Side-chain preferences of a nanobody modelled against a plasmid stabilization protein

The surface covered by the nanobody was a largely helical face of a plasmid stabilization protein from the Terrabacteria group. It mixed exposed hydrophobic side chains with charged ones of both signs, and was bordered by a strand.

Target sequence: MNSYEIIVTPDAEADLYEIKNYIAKTLLVSDVALNYIRVIRNEMEKLSYMADSIAPVAREPWHSRGVRKISAKNFYIYYRPDEVSGRVYVLNVIYAKRDQLKVLNKMNLYD

Starting nanobody: EVQLVESGGGLVQAGGSLRLSCAASGFTFGLYDMGWYRQAPGKQRVVVASINFFDSTNYPDSVKGRFTISRDNAKNTVYLQMNSLKPEDTAVYYCAKEGFVKIKRRHWGQGTQVTVSS

Predicted starting complex, target first:
Amino acid sequence: MNSYEIIVTPDAEADLYEIKNYIAKTLLVSDVALNYIRVIRNEMEKLSYMADSIAPVAREPWHSRGVRKISAKNFYIYYRPDEVSGRVYVLNVIYAKRDQLKVLNKMNLYD
Amino acid sequence: EVQLVESGGGLVQAGGSLRLSCAASGFTFGLYDMGWYRQAPGKQRVVVASINFFDSTNYPDSVKGRFTISRDNAKNTVYLQMNSLKPEDTAVYYCAKEGFVKIKRRHWGQGTQVTVSS
Repeated sequence: MNSYEIIVTPDAEADLYEIKNYIAKTLLVSDVALNYIRVIRNEMEKLSYMADSIAPVAREPWHSRGVRKISAKNFYIYYRPDEVSGRVYVLNVIYAKRDQLKVLNKMNLYD
Repeated sequence: EVQLVESGGGLVQAGGSLRLSCAASGFTFGLYDMGWYRQAPGKQRVVVASINFFDSTNYPDSVKGRFTISRDNAKNTVYLQMNSLKPEDTAVYYCAKEGFVKIKRRHWGQGTQVTVSS
């Protein structure tokens, strides 16, 4: 079973911080925001042992570039495993109802 | 380049108080859990306080009620208020940036010495 070091990229950090602040501001309940982030954290942790078991997204060019996604509640976690370095890069965390093609077109695959 | 710089350590008599500070840079401070750890000579480094990114705190029984962790996200700073100090609190105290996930590598400061004399 492969074990990956999980790297949260600056873009994913910005996404997570935006999610934290939006939920806390909109709902005025930090417990709800904590629960959403906790679920995202828990699903992300699974990438350390299951990043290879999920096929890349179907749409080119992201399929060939090795971009993969998993779900966490109402969010997609986009990531790219790098077997050579033993690292999985978390690229973005995006609300699932957003235009995913628009997000993919702007995605930074290099840190 | 994650940087954590501790300050506020020193010599204090038993029953006294100290306040440690940790200035953080090189990461999105408000997203990460932070902690204070200590290491006495010949012992393992152990957690003495943790604070998550929503300011919820946790303490081991050995320091609960005496130590208080807090953070100021506007100043990228985490604090440890230590009251009712005991000689067994003597250790090097380290600020830590926790990984976003539990398995992720933790980052450490250089540490600050706290010495409690009887």

Residues are numbered sequentially along each chain rather than by an antibody scheme, and belong to the nanobody unless assigned to the target. At the start, the first binding loop, CDR1, lay against target E13, L16, Y17 and K20, with D33 reaching target R41. CDR2 covered target K20, L34 and I37, while CDR3 met target I6, L16, I37, R41, M44 and E45. All structures and binding effects came from computed models of the interface, and none was measured. Each mutant was made from, and compared with, the best design so far, termed the incumbent.

1. With L31I/F53D adopted, the target was predicted to be held more tightly. I31 kept the leucine's contacts with target E13 and L16 and also reached Y17. D53 gave up the ring's contacts with target L34 and I37 but retained the backbone hydrogen bond to K20. Broader packing or an acid beside that lysine could have supplied the gain, and both swaps were carried forward.

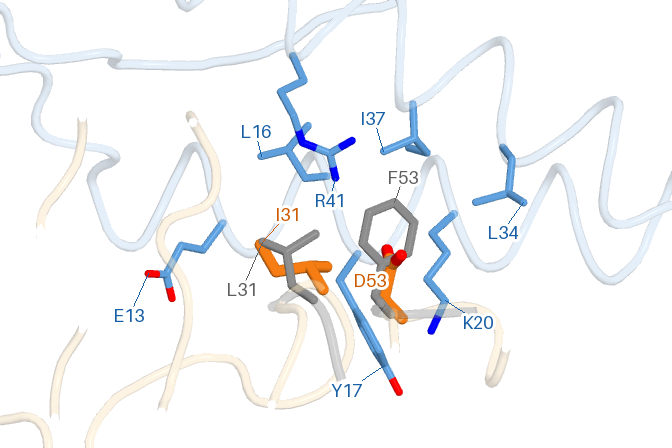
L31I/F53D near target E13, L16, Y17 and K20, with old side chains gray, new ones orange and target residues blue. Dashes in these pictures mark polar contacts in a single prediction; the text follows the consensus of the predictions, so the two can differ.

2. Against I31N/N52W, the incumbent was predicted to be by far the better binder. I31 had rested on target E13, L16 and Y17, whereas N52 only grazed target L34. The mutant could not be placed reliably, so lost hydrophobic packing and crowding by tryptophan remained conjectures.

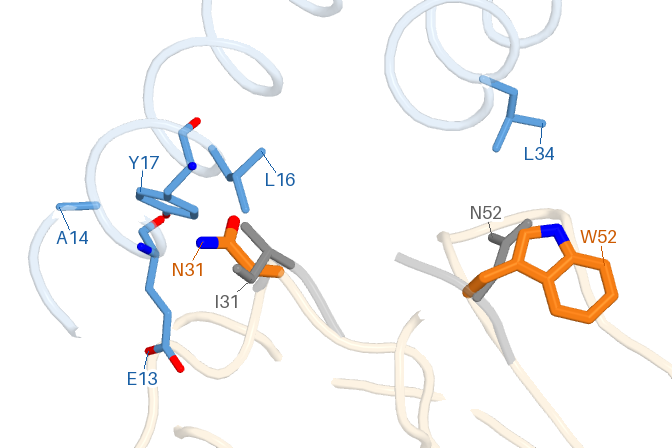
I31N/N52W laid onto the incumbent's pose, with target E13, L16, Y17 and L34.

3. Predicted affinity after V101N/K102H was reduced. V101 had sat against target I6, M44 and E45, and K102 had bonded to that glutamate through its backbone. No dependable arrangement emerged for the mutant, although a polar amide plausibly made a poor substitute for valine among those nonpolar atoms.

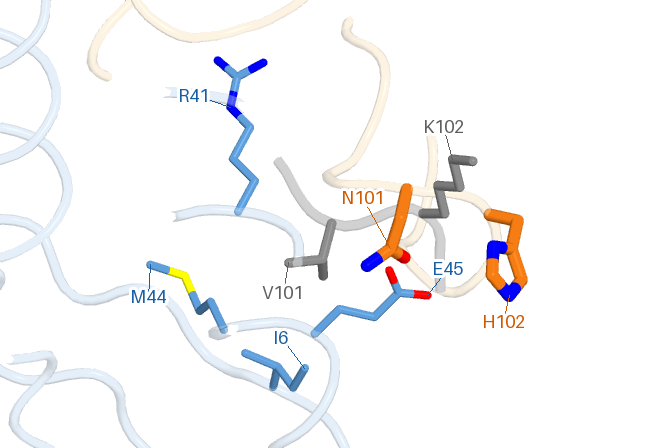
V101N/K102H beside target I6, R41, M44 and E45.

4. Had T28D/G30D been adopted, the expected hold on the target would have been much weaker. T28 had hydrogen-bonded to target E13, and the G30 backbone to target K20. The mutant's binding geometry was uncertain, but replacing a hydroxyl with a carboxylate next to a glutamate may have caused repulsion.

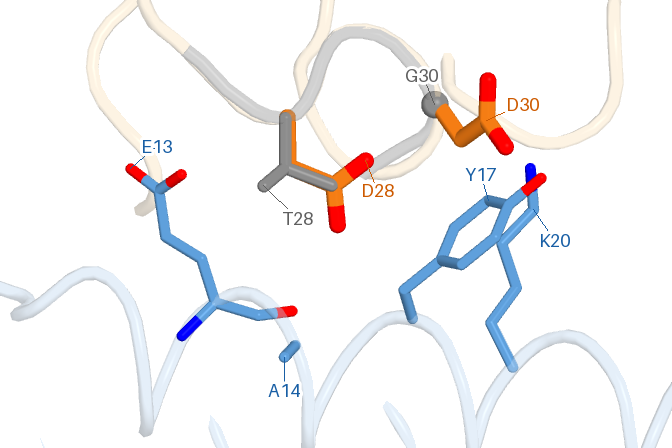
T28D/G30D superimposed on the incumbent's pose, with target E13, A14, Y17 and K20.

5. Y32F/F54Y left the incumbent as the better predicted binder. F32 still touched target E13 but lacked the hydroxyl that had bonded to it. Y54 gained a hydrogen bond to the backbone of target L34 while losing contact with A33 and I37. The new bond apparently did not repay the combined losses.

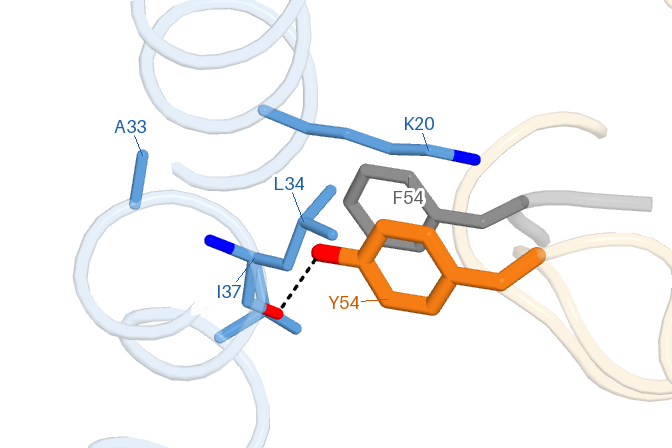
F54Y against target K20, A33, L34 and I37.

6. After F100Y, computed affinity was greatly improved. The ring stayed on target L16, R41 and M44 but left I37, and V101 lost contact with target I6. Meanwhile, target R41 acquired salt bridges from D33 and D53 and a hydrogen bond from the I31 backbone. The tyrosine probably acted indirectly, favoring an arrangement in which the arginine met several partners. This mutant became the incumbent.

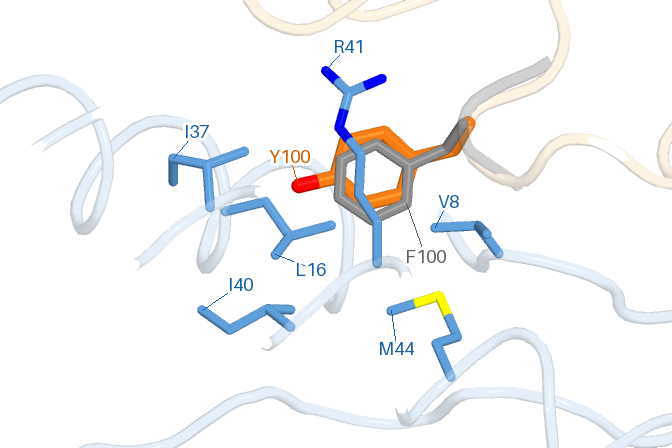
F100Y among target V8, L16, I37, R41 and M44.

7. With F54I in place, the target was predicted to be held more weakly. The phenylalanine had spanned target K20, A33, L34 and I37, of which isoleucine reached only L34. The Y100 backbone also lost its bond to target R41. A compact, branched side chain seemed too short to cover this patch.

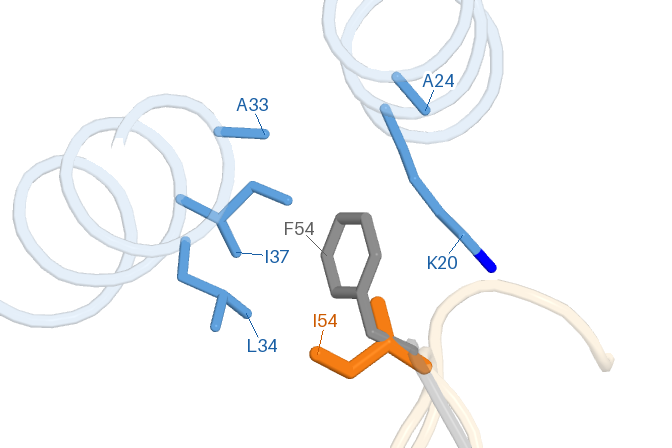
F54I beside target K20, A33, L34 and I37.

8. Set against D53L/V101R, the incumbent remained the stronger binder in the models. L53 touched target K20 and L34 but could not keep the salt bridge to R41, while R101 retained target E45 and left R41 and M44. The nanobody shifted, separating D33 from target R41 and Y100 from target L16. New contacts, including a hydrogen bond from Y100 to target N42, appeared insufficient to compensate.

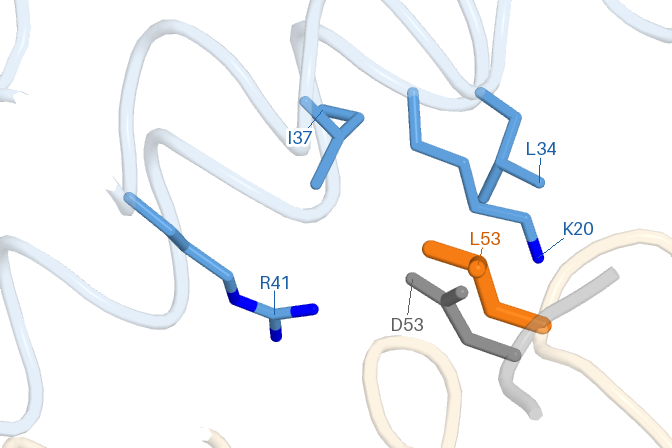
D53L with target K20, L34, I37 and R41.

9. Modelled affinity after V101Y was sharply reduced. Valine had fitted against target R41, M44 and E45, whereas tyrosine touched only the arginine. The D33 salt bridge and the backbone bonds from Y100 and I103 were lost, and R105 came close to the like charge of target R87. The ring was probably too bulky for the site and disturbed the surrounding loop.

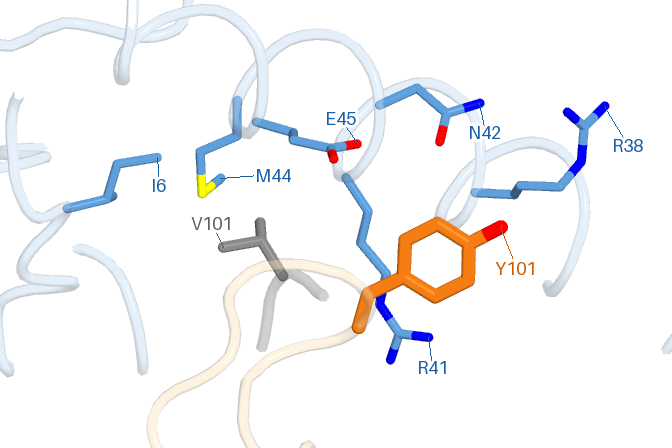
V101Y near target I6, R41, M44 and E45.

10. With F27R/T28Y adopted, the target was expected to be held about as tightly. Position 27 had little contact with the target in either form. Y28 exchanged the threonine's hydrogen bonds to target E13 for wider packing across E13, A14 and Y17, perhaps an even trade. The Y100 backbone bond to target R41 also disappeared. The incumbent was retained.

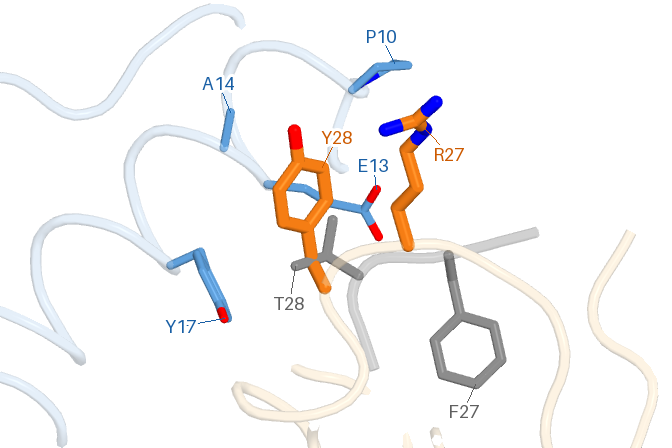
F27R/T28Y alongside target P10, E13, A14 and Y17.

11. Had T28N/Y100F gone ahead, the incumbent would have been much the better predicted binder. N28 kept the backbone bond to target E13 but lost the side-chain bond. F100 regained target I37, while target R41 lost its links to I31, D33 and D53. This reversal of mutant 6 suggested a cost at position 100, although N28 may have added to it.

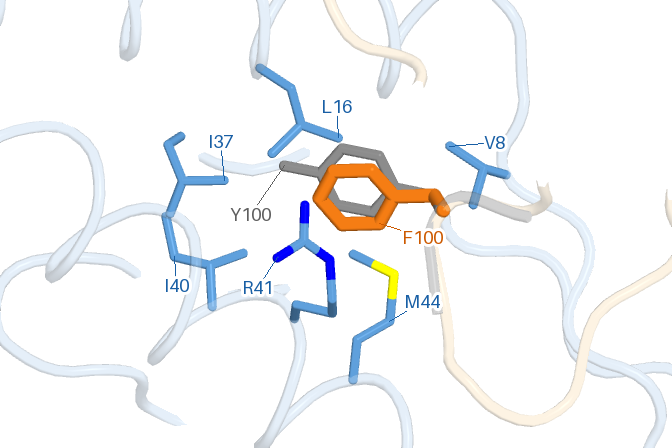
Y100F amid target V8, L16, I37, R41 and M44.

12. Affinity after V101L/K102Y was predicted to fall steeply. V101 had contacted target R41, M44 and E45, while K102 by now only brushed that glutamate. With no trustworthy placement of the mutant, contacts could not explain the result, though it was compatible with limited room at position 101.

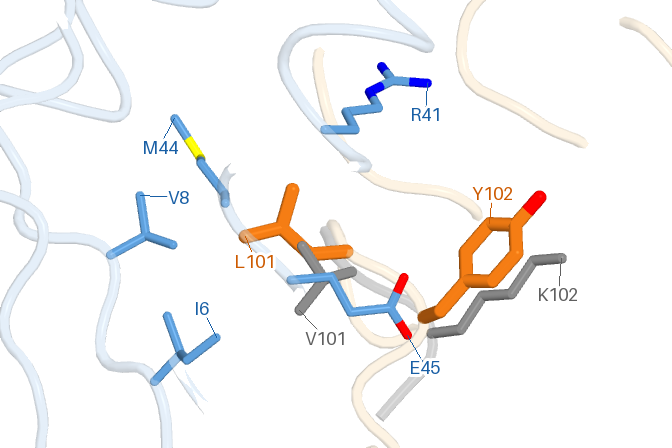
V101L/K102Y with target I6, V8, R41, M44 and E45.

13. With G30L/Y32F, the modelled hold on the target was weaker. L30 preserved the backbone bond to target K20 and added contact with Y17, but F32 lost its hydrogen bond to target E13, and Y100 its backbone bond to target R41. Together with mutant 5, this pointed to a useful Y32 hydroxyl, although Y32F was never examined alone.

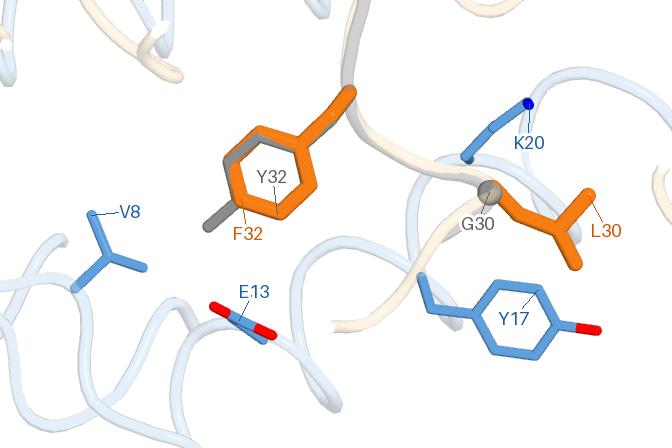
G30L/Y32F near target V8, E13, Y17 and K20.

14. Compared with Y32R/I103S, the incumbent was computed to bind far better. R32 formed a salt bridge with target E13, but the aromatic packing there and the T28 side-chain bond were lost. S103 abandoned the isoleucine's packing and backbone bond at target E45, and D53 lost its bridge to target R41. The new charge pair seemingly could not offset disruption across the loops.

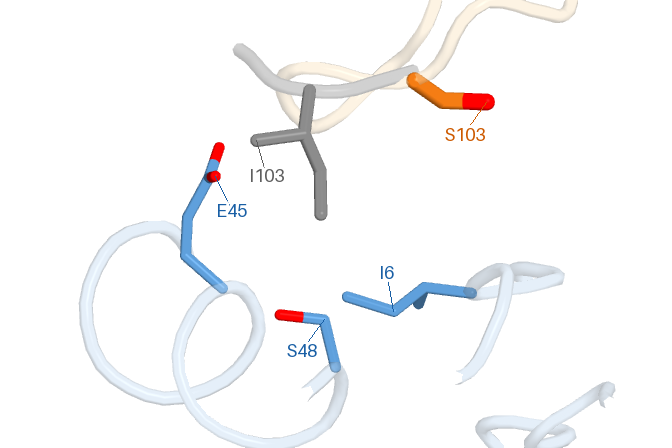
I103S beside target I6, E45 and S48.

15. Predicted affinity after I103G/K104S was improved. G103 left target E45 and made a backbone-to-backbone hydrogen bond with target I6 in the strand. S104 kept a bond to that residue's backbone, though the lysine's packing and its salt bridge to target E5 were gone. Elsewhere, Y100 reached target V8, V101 regained target I6, and D53 formed a salt bridge with target K20. Smaller residues may have let CDR3 settle along the strand, and both swaps were kept.

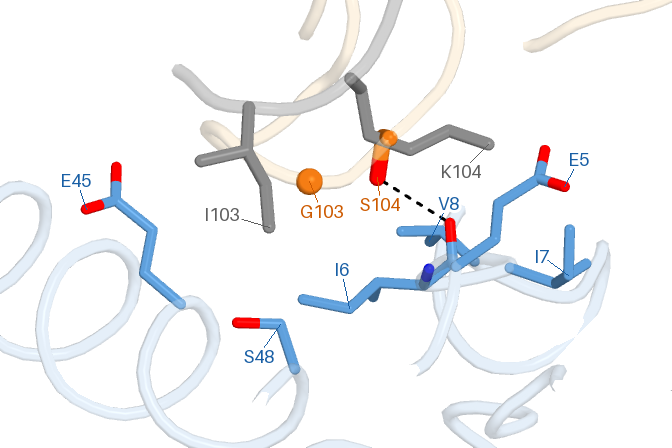
I103G/K104S with target E5, I6, V8 and E45.

16. Had Y100F/K102N been adopted, the predicted hold would have been about equally tight. F100 matched the tyrosine's contacts with target V8, L16, R41 and M44 and added a backbone bond to R41. N102 engaged target E45 as lysine had. Unlike in mutant 11, target R41 lost no partners, so the hydroxyl may have mattered less in the altered loop, unless N102 compensated. The incumbent stayed.

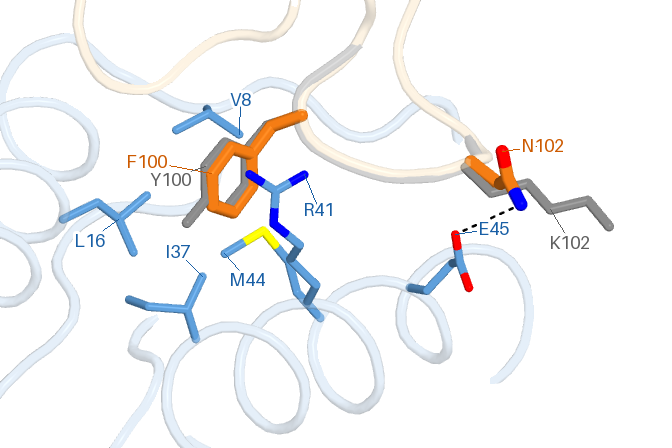
Y100F/K102N among target V8, L16, R41, M44 and E45.

17. F27N/S104I left the incumbent the better binder by prediction. Position 27 remained marginal to target E13, whereas I104 replaced a hydrogen bond to the target I6 backbone with simple packing. Also lost were the T28 backbone bond to target E13, the D53 bridge to target K20 and the Y100 contact with target V8. Removal of the serine hydroxyl was the likelier cause, though it was not isolated.

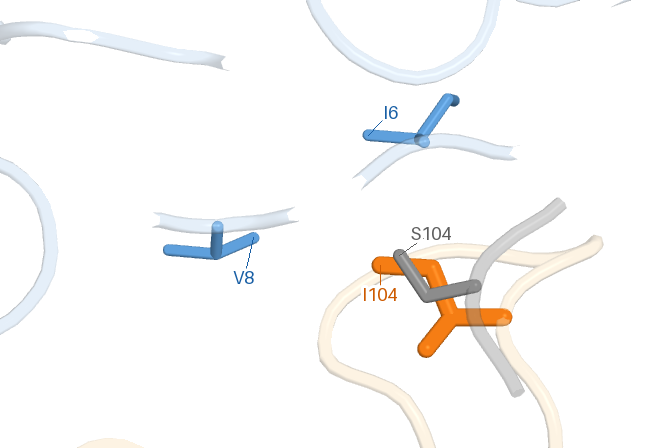
S104I next to target I6 and V8.

The best design overall was mutant 15, which carried L31I/F53D/F100Y/I103G/K104S. Its interface was modelled with confidence, and it was predicted to bind far better than the starting nanobody.

Final nanobody: EVQLVESGGGLVQAGGSLRLSCAASGFTFGIYDMGWYRQAPGKQRVVVASINDFDSTNYPDSVKGRFTISRDNAKNTVYLQMNSLKPEDTAVYYCAKEGYVKGSRRHWGQGTQVTVSS

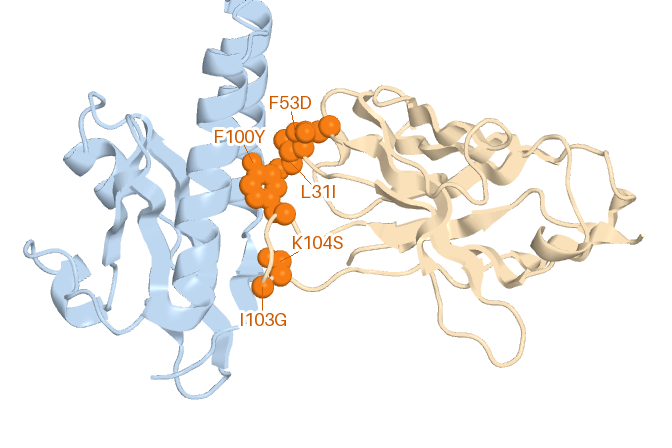
The final complex, with the target pale blue, the nanobody pale orange and side chains that differ from the start as orange spheres.

Taken together, the predictions favored an aromatic ring at position 100 over target V8, L16, R41 and M44, with a compact hydrophobic valine beside it at 101. Tyrosine was the safer ring, although phenylalanine kept pace alongside N102 once G103 and S104 were present. That small pair suited the target strand, where both residues hydrogen-bonded to the backbone of target I6.

On the helices, the models favored T28 and Y32 as hydroxyl partners for target E13, a hydrophobic I31 over target L16 and Y17, an acidic D53 between target K20 and R41, and the broad ring of F54 against target K20 and L34. Single swaps argued directly against tyrosine at 101 and isoleucine at 54. Paired swaps argued less conclusively against polar or longer side chains at 101, acids at 28 and 30, replacement of Y32, and a bulky hydrophobic residue at 104.